A binder for this site on a bacterial VapC family toxin, part of a type II toxin-antitoxin system, faces a mixed chemical surface. Nonpolar side chains from a helix and nearby strands lie among charged and amide groups, so covering the former means accommodating the latter.

The target sequence is: MSLTFDTGALIGLERRRHAIRKVFVTAIENDVPIVVPTVVIAEWWRRGAHEKERAAILRSVRVEALGVHTARLAGIAVGLVPGAGTIDAIVMASAALRGDTVYTSDLDDLARLRDRVPEFAAVQVLPA

The starting design, a 77-residue minibinder that meets the site with two helices, is: SEALKRFLRSELQAVIRAGLEFIVAHDERMKRVRREAEDDGEDDEEARRILRRLDRIERIVERIFKFRSRIYKKLLA

Backbone model:
């Protein structure tokens, strides 16, 4: 069992939102990996602001580089769902290949991908 | 035996999953209570009372999940 956090989940964690903070602590306490795709890091990380706190969060998660198989699956998804974001598709593809639950602030956008892309149908998506 | 260990691992994962799902569902429940109280323009005393009881429920349920997960971890050790 592992979890996937997108950018909205990481921001919620920084903002100490009640639910995502408890999810984070619960996962750590039970040795459940929290996976963050590298494209999410690229969207989330900025120089100067909150770097120390973000570095601490980064040490607590498993960062996953974008592989060709995940990238191709994300591309298929973008082709099937008009207006889908590429990063959202990568997050869903990464989670689908591991069977992760995805935590997101963009529940409707990821649910559209889940509902319309057969390979994503089993991915559970929860609000951060 | 290995069959028993596989069963206990499955039960531990189920407890952890249930705990993670409760956190989100309960938070959405509390948000709904706050939103409905604001929309009604009512005195917040009833809403505050309900929210305090939901906070108590949250703490109790979290302790139950932690206790159950700890027991399964000990049995697997």
């Amino acid at each position: 069992m592992s979890l996937t956090f997108d950018t909205g989940a990481l921001i919620g964690l920084e903002r100490r939102r009640h639910a995502i903070r408890k999810v984070f602590v619960t996962a750590i306490e039970n040795d459940v990996p929290i996976v963050v795709p590298t494209v999410v890091i690229a969207e989330w990380w900025r120089r100067g602001a909150h770097e120390k706190e973000r570095a601490a969060i980064l040490r607590s998660v498993r960062v996953e580089a974008l592989g060709v198989h995940t990238a191709r699956l994300a591309g298929i998804a973008v082709g099937l769902v008009p207006g889908a974001g590429t990063i959202d598709a990568i997050v869903m593809a990464s989670a689908a290949l591991r069977g992760d639950t995805v935590y997101t602030s963009d529940l409707d956008d990821l649910a559209r991908l889940r509902d319309r892309v057969p390979e994503f149908a089993a991915v559970q998506v929860l609000p951060a | 035996s290995e069959a028993l260990k596989r069963f206990l691992r499955s039960e531990l994962q189920a407890v952890i999953r249930a705990g993670l799902e409760f956190i989100v569902a309960h938070d959405e429940r509390m948000k709904r209570v706050r939103r409905e109280a604001e929309d009604d323009g009512e005195d917040d005393e009833e809403a505050r009372r309900i929210l305090r009881r939901l906070d108590r429920i949250e703490r109790i349920v979290e302790r139950i999940f932690k206790f159950r997960s700890r027991i399964y971890k000990k049995l697997l050790a």

All structures and binding effects here are model predictions, and none is an experimental finding. Each round edits the incumbent, the best design so far. Residues belong to the binder unless assigned to the target.

Round 1 makes Q13E+E21N+E62Y. Q13 rests on target M1, E21 hydrogen-bonds to target Q124, and E62 forms a salt bridge with target K22. For this variant, the predicted strength of binding grows, and it becomes the incumbent. E13 and N21 keep the earlier contacts, while Y62 lies against target K22 and hydrogen-bonds to target T26. E58 takes over the salt bridge, and I23 and F65 reach target T26. Covering more of the target helix while keeping a charge pair may explain the gain, though no edit is tested alone.

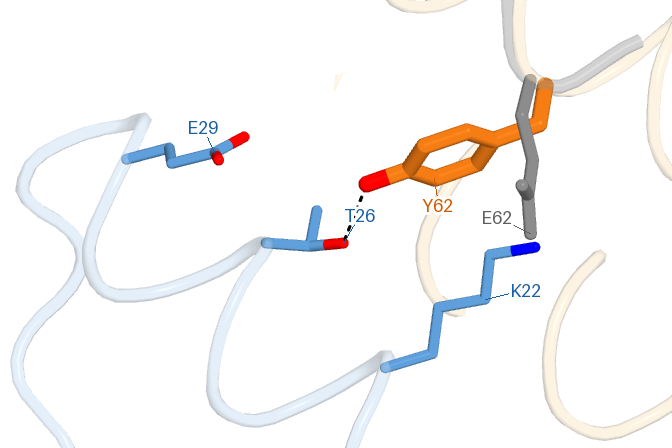
E62Y beside target K22, T26 and E29, with the old side chain gray, the new one orange and target residues blue. Each close-up shows one of several predicted models, with close polar atoms joined by dashes; the text follows the consensus of the predictions, so the two can differ.

Round 2 tries R17M+L20F+I23L+K31N. R17 touches target M1, L20 sits on target L3, V23 and T26, and I23 covers target A19, K22, V23 and T26. K31 has no steady partner. Were the binder to take on these edits, the expected result would be a large loss of binding. F20 additionally reaches target A27, but L23 keeps only target K22 and V23, and E58 loses its salt bridge. The reshaped nonpolar side chains may disturb how the helices sit.

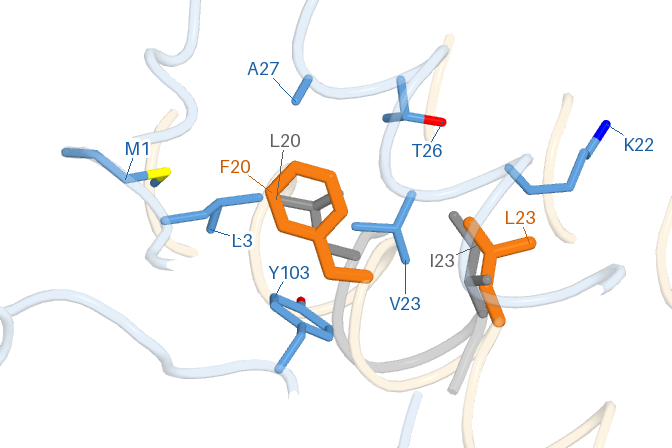
L20F+I23L among target L3, K22, V23, T26 and A27.

Round 3 makes R17N+V24A+E28H+E58D. R17 meets target M1, V24 lies on target Y103, L126 and P127, E28 touches that proline, and E58 bonds to target H18 and K22. As a result of the edits, predicted affinity decreases sharply. The variant cannot be placed reliably, so shorter reach at positions 24 and 58 is only a possible cause.

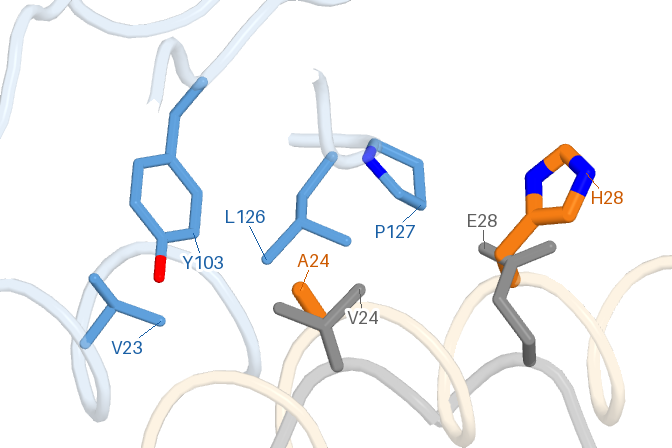
V24A+E28H near target Y103, L126 and P127.

Round 4 tests E58Q+Y62W+K73Y. E58 engages target H18 and K22, Y62 meets target K22 and T26, and K73 hydrogen-bonds to target N30 and the backbone of target E29. Against the incumbent, modelled binding is judged far worse. No dependable complex emerges, though all three edits could disrupt the second helix's polar contacts.

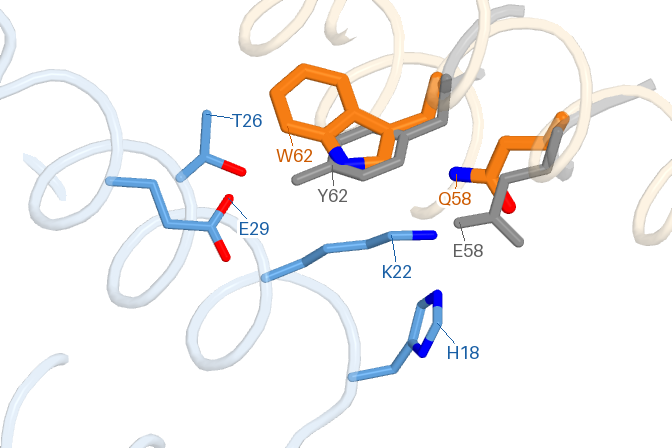
Y62W+E58Q, laid onto the incumbent's pose, beside target H18, K22 and T26.

Round 5 brings I16Y+N21S+D27H+E28R. I16 touches target M1 and N30, while N21, D27 and E28 meet target Q124, A19 and P127 respectively. For this variant, the predicted strength of binding shrinks greatly. Its placement is uncertain; a tyrosine may be too bulky at position 16, but the other edits could equally be responsible.

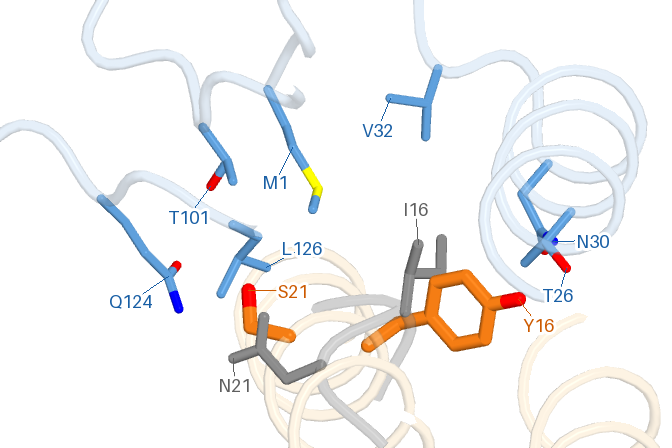
I16Y+N21S, laid onto the incumbent's pose, near target M1, N30 and Q124.

Round 6 makes V24W+E58L+K73L. V24 rests on target Y103, L126 and P127, while E58 and K73 bond to opposite ends of the target helix. With these edits, the expected result would be a severe loss of binding. The model settles on no clear arrangement. Leucine side chains cannot replace those polar bonds, and tryptophan may crowd the space that valine fills.

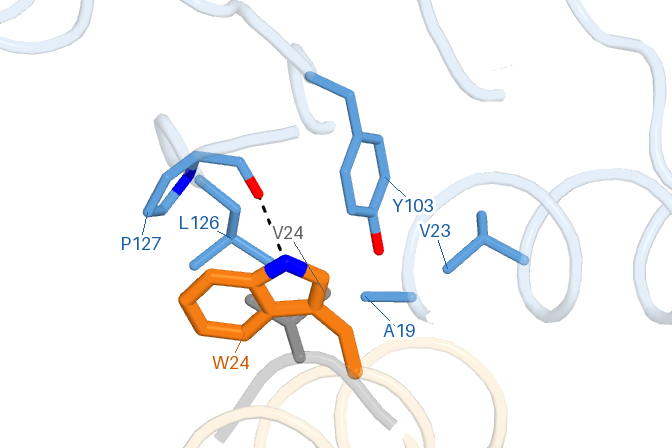
V24W beside target Y103, L126 and P127.

Round 7 tries I16L+N21Q+K66E. I16 contacts target M1 and N30, N21 bonds to target Q124, and K66 grazes target E29. As a result of the edits, computed affinity decreases. L16 and Q21 keep the same partners, but E66 puts a negative charge near target E29, and K73 loses its bond to that residue's backbone. Repulsion is the likeliest explanation.

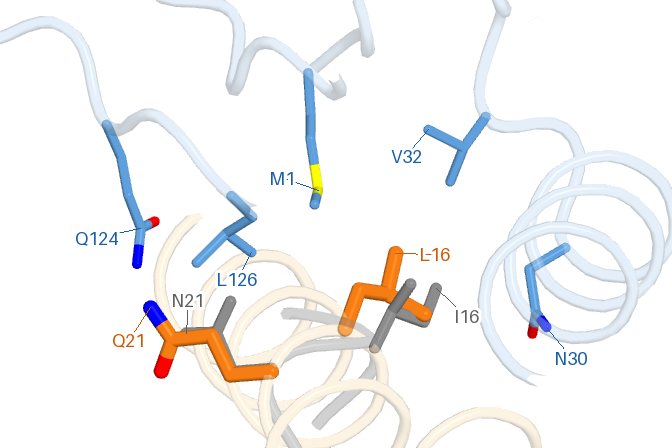
I16L+N21Q with target M1, N30 and Q124.

Round 8 tests L20M+E28L+K66F+K73E. L20 sits on target L3, V23 and T26, E28 touches target P127, K66 brushes target E29, and K73 bonds to target E29 and N30. Compared with the incumbent, predicted binding is far worse. The new contacts cannot be read with confidence, but glutamate at position 73 would not donate hydrogen bonds as lysine does.

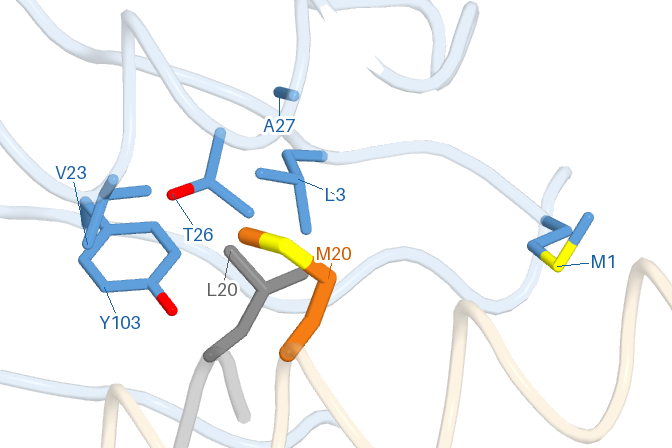
L20M among target L3, V23 and T26.

Round 9 makes E28A+F65M+K73N. E28 lies against target P127, F65 against target T26, and K73 reaches target E29 and N30. For this variant, the modelled strength of binding shrinks markedly. M65 still touches target T26, but A28 and N73 have no steady partners, and Y62 loses its hydrogen bond. S69 picks up a bond to target N30, apparently too little to offset the losses.

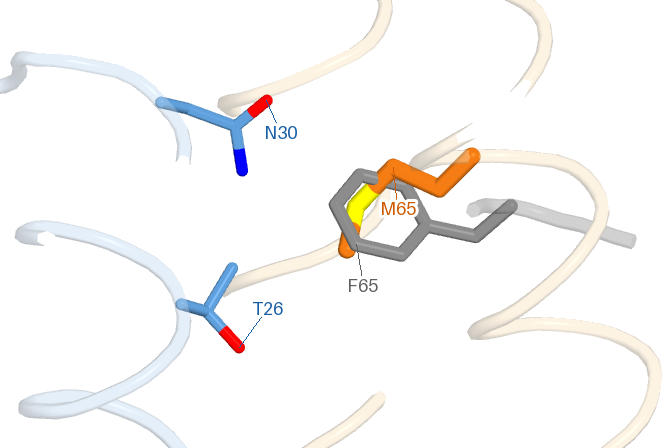
F65M near target T26 and N30.

Round 10 tries N21Q+E28Q+Y62F+K73R. N21 bonds to target Q124, E28 touches target P127, Y62 meets target K22 and T26, and K73 bonds to target E29 and N30. Were the binder to adopt them, the predicted result would be a loss of binding. Q28 keeps its contact, but Q21 only skims its partner, F62 lacks the hydroxyl that bonds to target T26, and R73 retains only target N30. Although S69 also bonds to that asparagine, the net loss of hydrogen bonds probably matters.

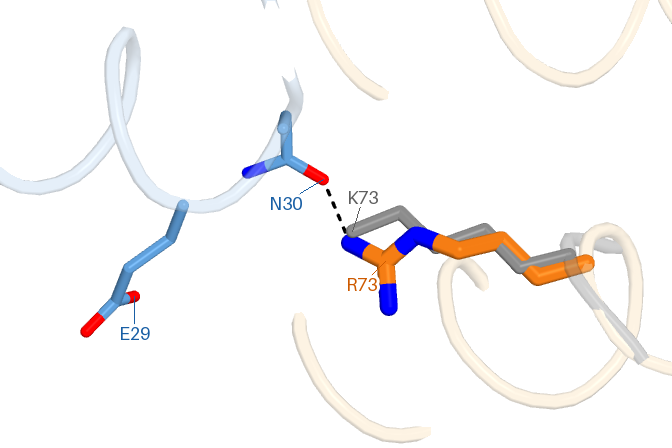
K73R beside target E29 and N30.

Round 11 brings L20M+N21D+E28N+F65Y. L20 covers target L3, V23 and T26, while N21, E28 and F65 meet target Q124, P127 and T26 respectively. After these edits, predicted affinity roughly holds, and the incumbent stays. M20 keeps leucine's partners, Y65 adds hydrogen bonds to target E29 and N30, and K66 pairs with target E29. Contacts fade at positions 21, 23, 24 and 28, so gains and losses plausibly cancel.

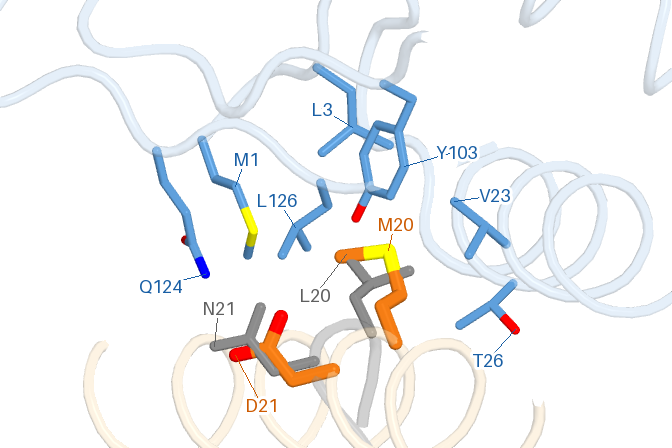
L20M+N21D with target L3, V23, T26 and Q124.

Round 12 makes E13L+N21S+E58D. E13 touches target M1, N21 bonds to target Q124, and E58 engages target H18 and K22. Set against the incumbent, computed binding is judged much worse. L13 stays on target M1, but S21 and D58 make no steady contact, and F65 leaves target T26. Aspartate keeps glutamate's charge with one less methylene, which suggests that reach matters as well as charge.

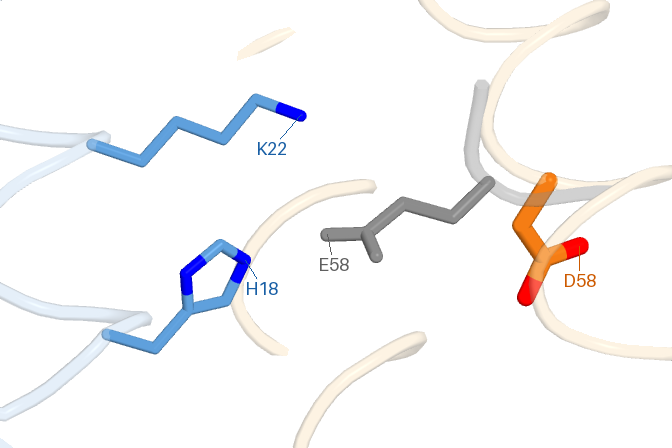
E58D near target H18 and K22.

Round 13 tests R17Q+G19H+I71T+K74R. R17 rests on target M1, and the other three have no steady target contact. For this variant, the predicted strength of binding grows, and all four edits pass into the new incumbent. Q17 stays on target M1, H19 grazes target T26, and T71 and R74 remain without partners. Elsewhere I16 gains target V32 and K66 forms a salt bridge with target E29, while I23, V24 and E28 lose their packing against target T26, Y103 and P127 respectively. A small shift in seating may help, but the contacts do not clearly explain the gain.

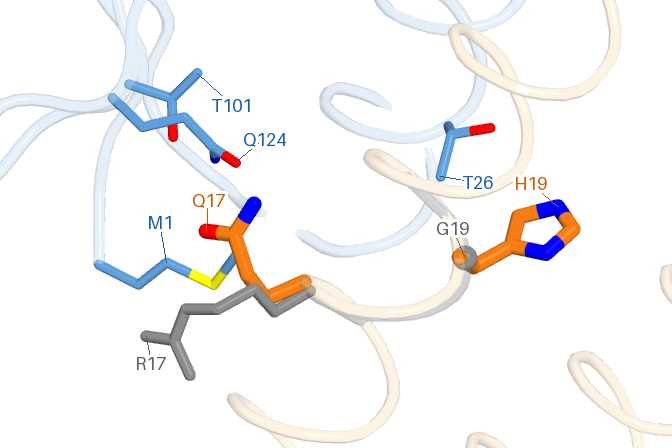
R17Q+G19H with target M1, T26, T101 and Q124.

Round 14 tries L20G+E28M+K31W+E58Q. L20 lies on target L3, V23 and T26, E28 now only brushes target P127, K31 has no steady partner, and E58 pairs with target K22. Were these edits adopted, the expected result would be a large loss of binding. No trustworthy complex is predicted. Removing a central nonpolar side chain and neutralizing the glutamate are both plausible causes.

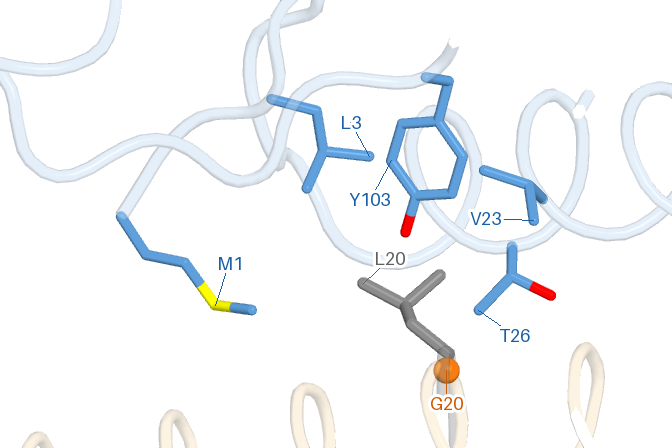
L20G, laid onto the incumbent's pose, among target L3, V23 and T26.

Round 15 makes E13Y+D27V+E58W. E13 touches target M1, D27 touches target A19, and E58 holds the salt bridge to target K22. As a result of the edits, modelled affinity decreases steeply. The binder's position is unresolved, though tryptophan cannot form that bridge, which may contribute.

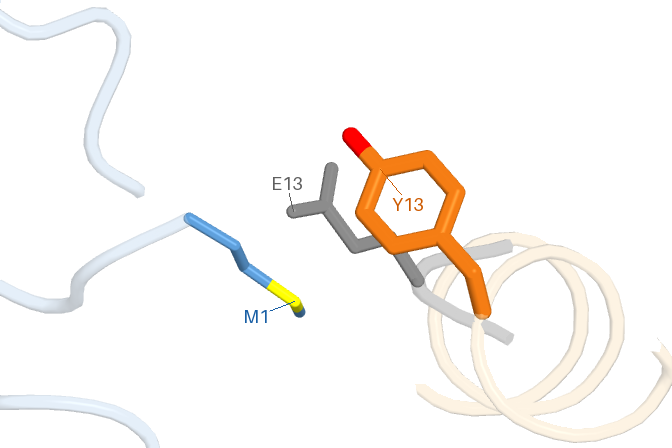
E13Y, laid onto the incumbent's pose, beside target M1.

Round 16 brings I16Q+N21Y+I23W+K31W. I16 contacts target M1, N30 and V32, N21 bonds to target Q124, I23 covers target A19, K22 and V23, and K31 is unpartnered. Against the incumbent, predicted binding is judged far worse. Without a reliable structure, added polarity at position 16 and bulk at positions 21 and 23 remain conjectural causes.

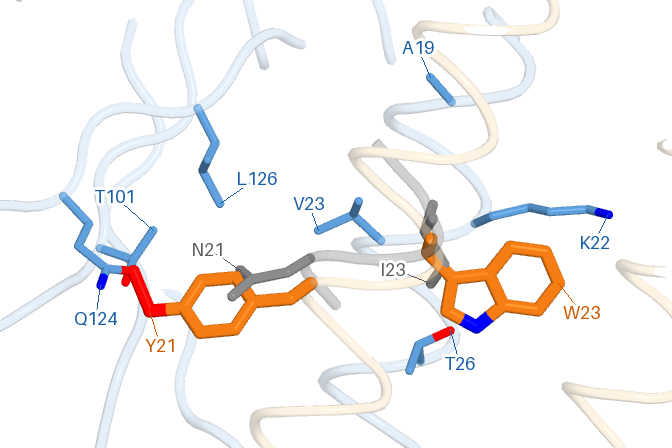
I23W+N21Y near target A19, K22, V23 and Q124.

The best design overall is that of round 13, which carries Q13E+R17Q+G19H+E21N+E62Y+I71T+K74R. Its interface is modelled with confidence, and it is predicted to bind better than the starting design.

Its sequence is: SEALKRFLRSELEAVIQAHLNFIVAHDERMKRVRREAEDDGEDDEEARRILRRLDRIERIVYRIFKFRSRTYKRLLA

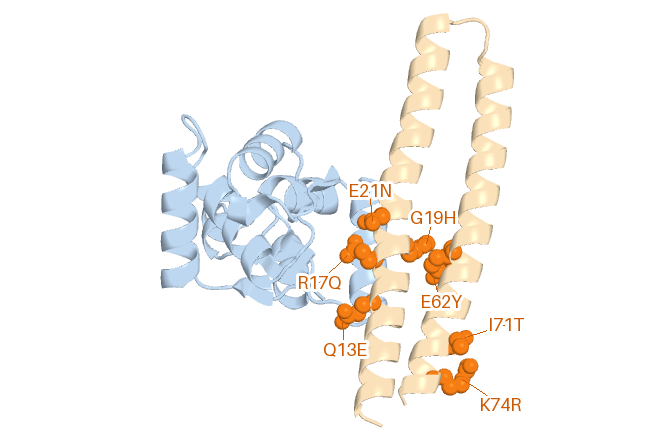
The whole final complex, with the target pale blue, the binder pale orange and side chains that differ from the start as orange spheres.

The predictions favor a first helix with moderately sized aliphatic side chains: I16 on target M1, N30 and V32, L20 on target L3, V23 and T26, I23 on target A19, K22 and V23, and V24 on target L126 and P127. Methionine appears tolerable at position 20, whereas every variant with an aromatic ring at one of these four positions fares much worse. Alongside them, E13 and Q17 cover target M1, and N21 supplies a hydrogen bond to target Q124.

On the second helix, the predictions favor long, complementary polar side chains: E58 for target K22, K66 for target E29 and K73 for target N30, with F65 lying against target T26. Y62 arrives in an improving round, although it is not among the steady contacts of the final model. Every variant that replaces E58 or K73 is predicted to bind less well, even when the charge is kept. Since edits always come in groups, these preferences are inferences. They argue against crowding or hollowing out the nonpolar center, shortening or neutralizing the side chains at positions 58 and 73, and placing a negative charge beside target E29.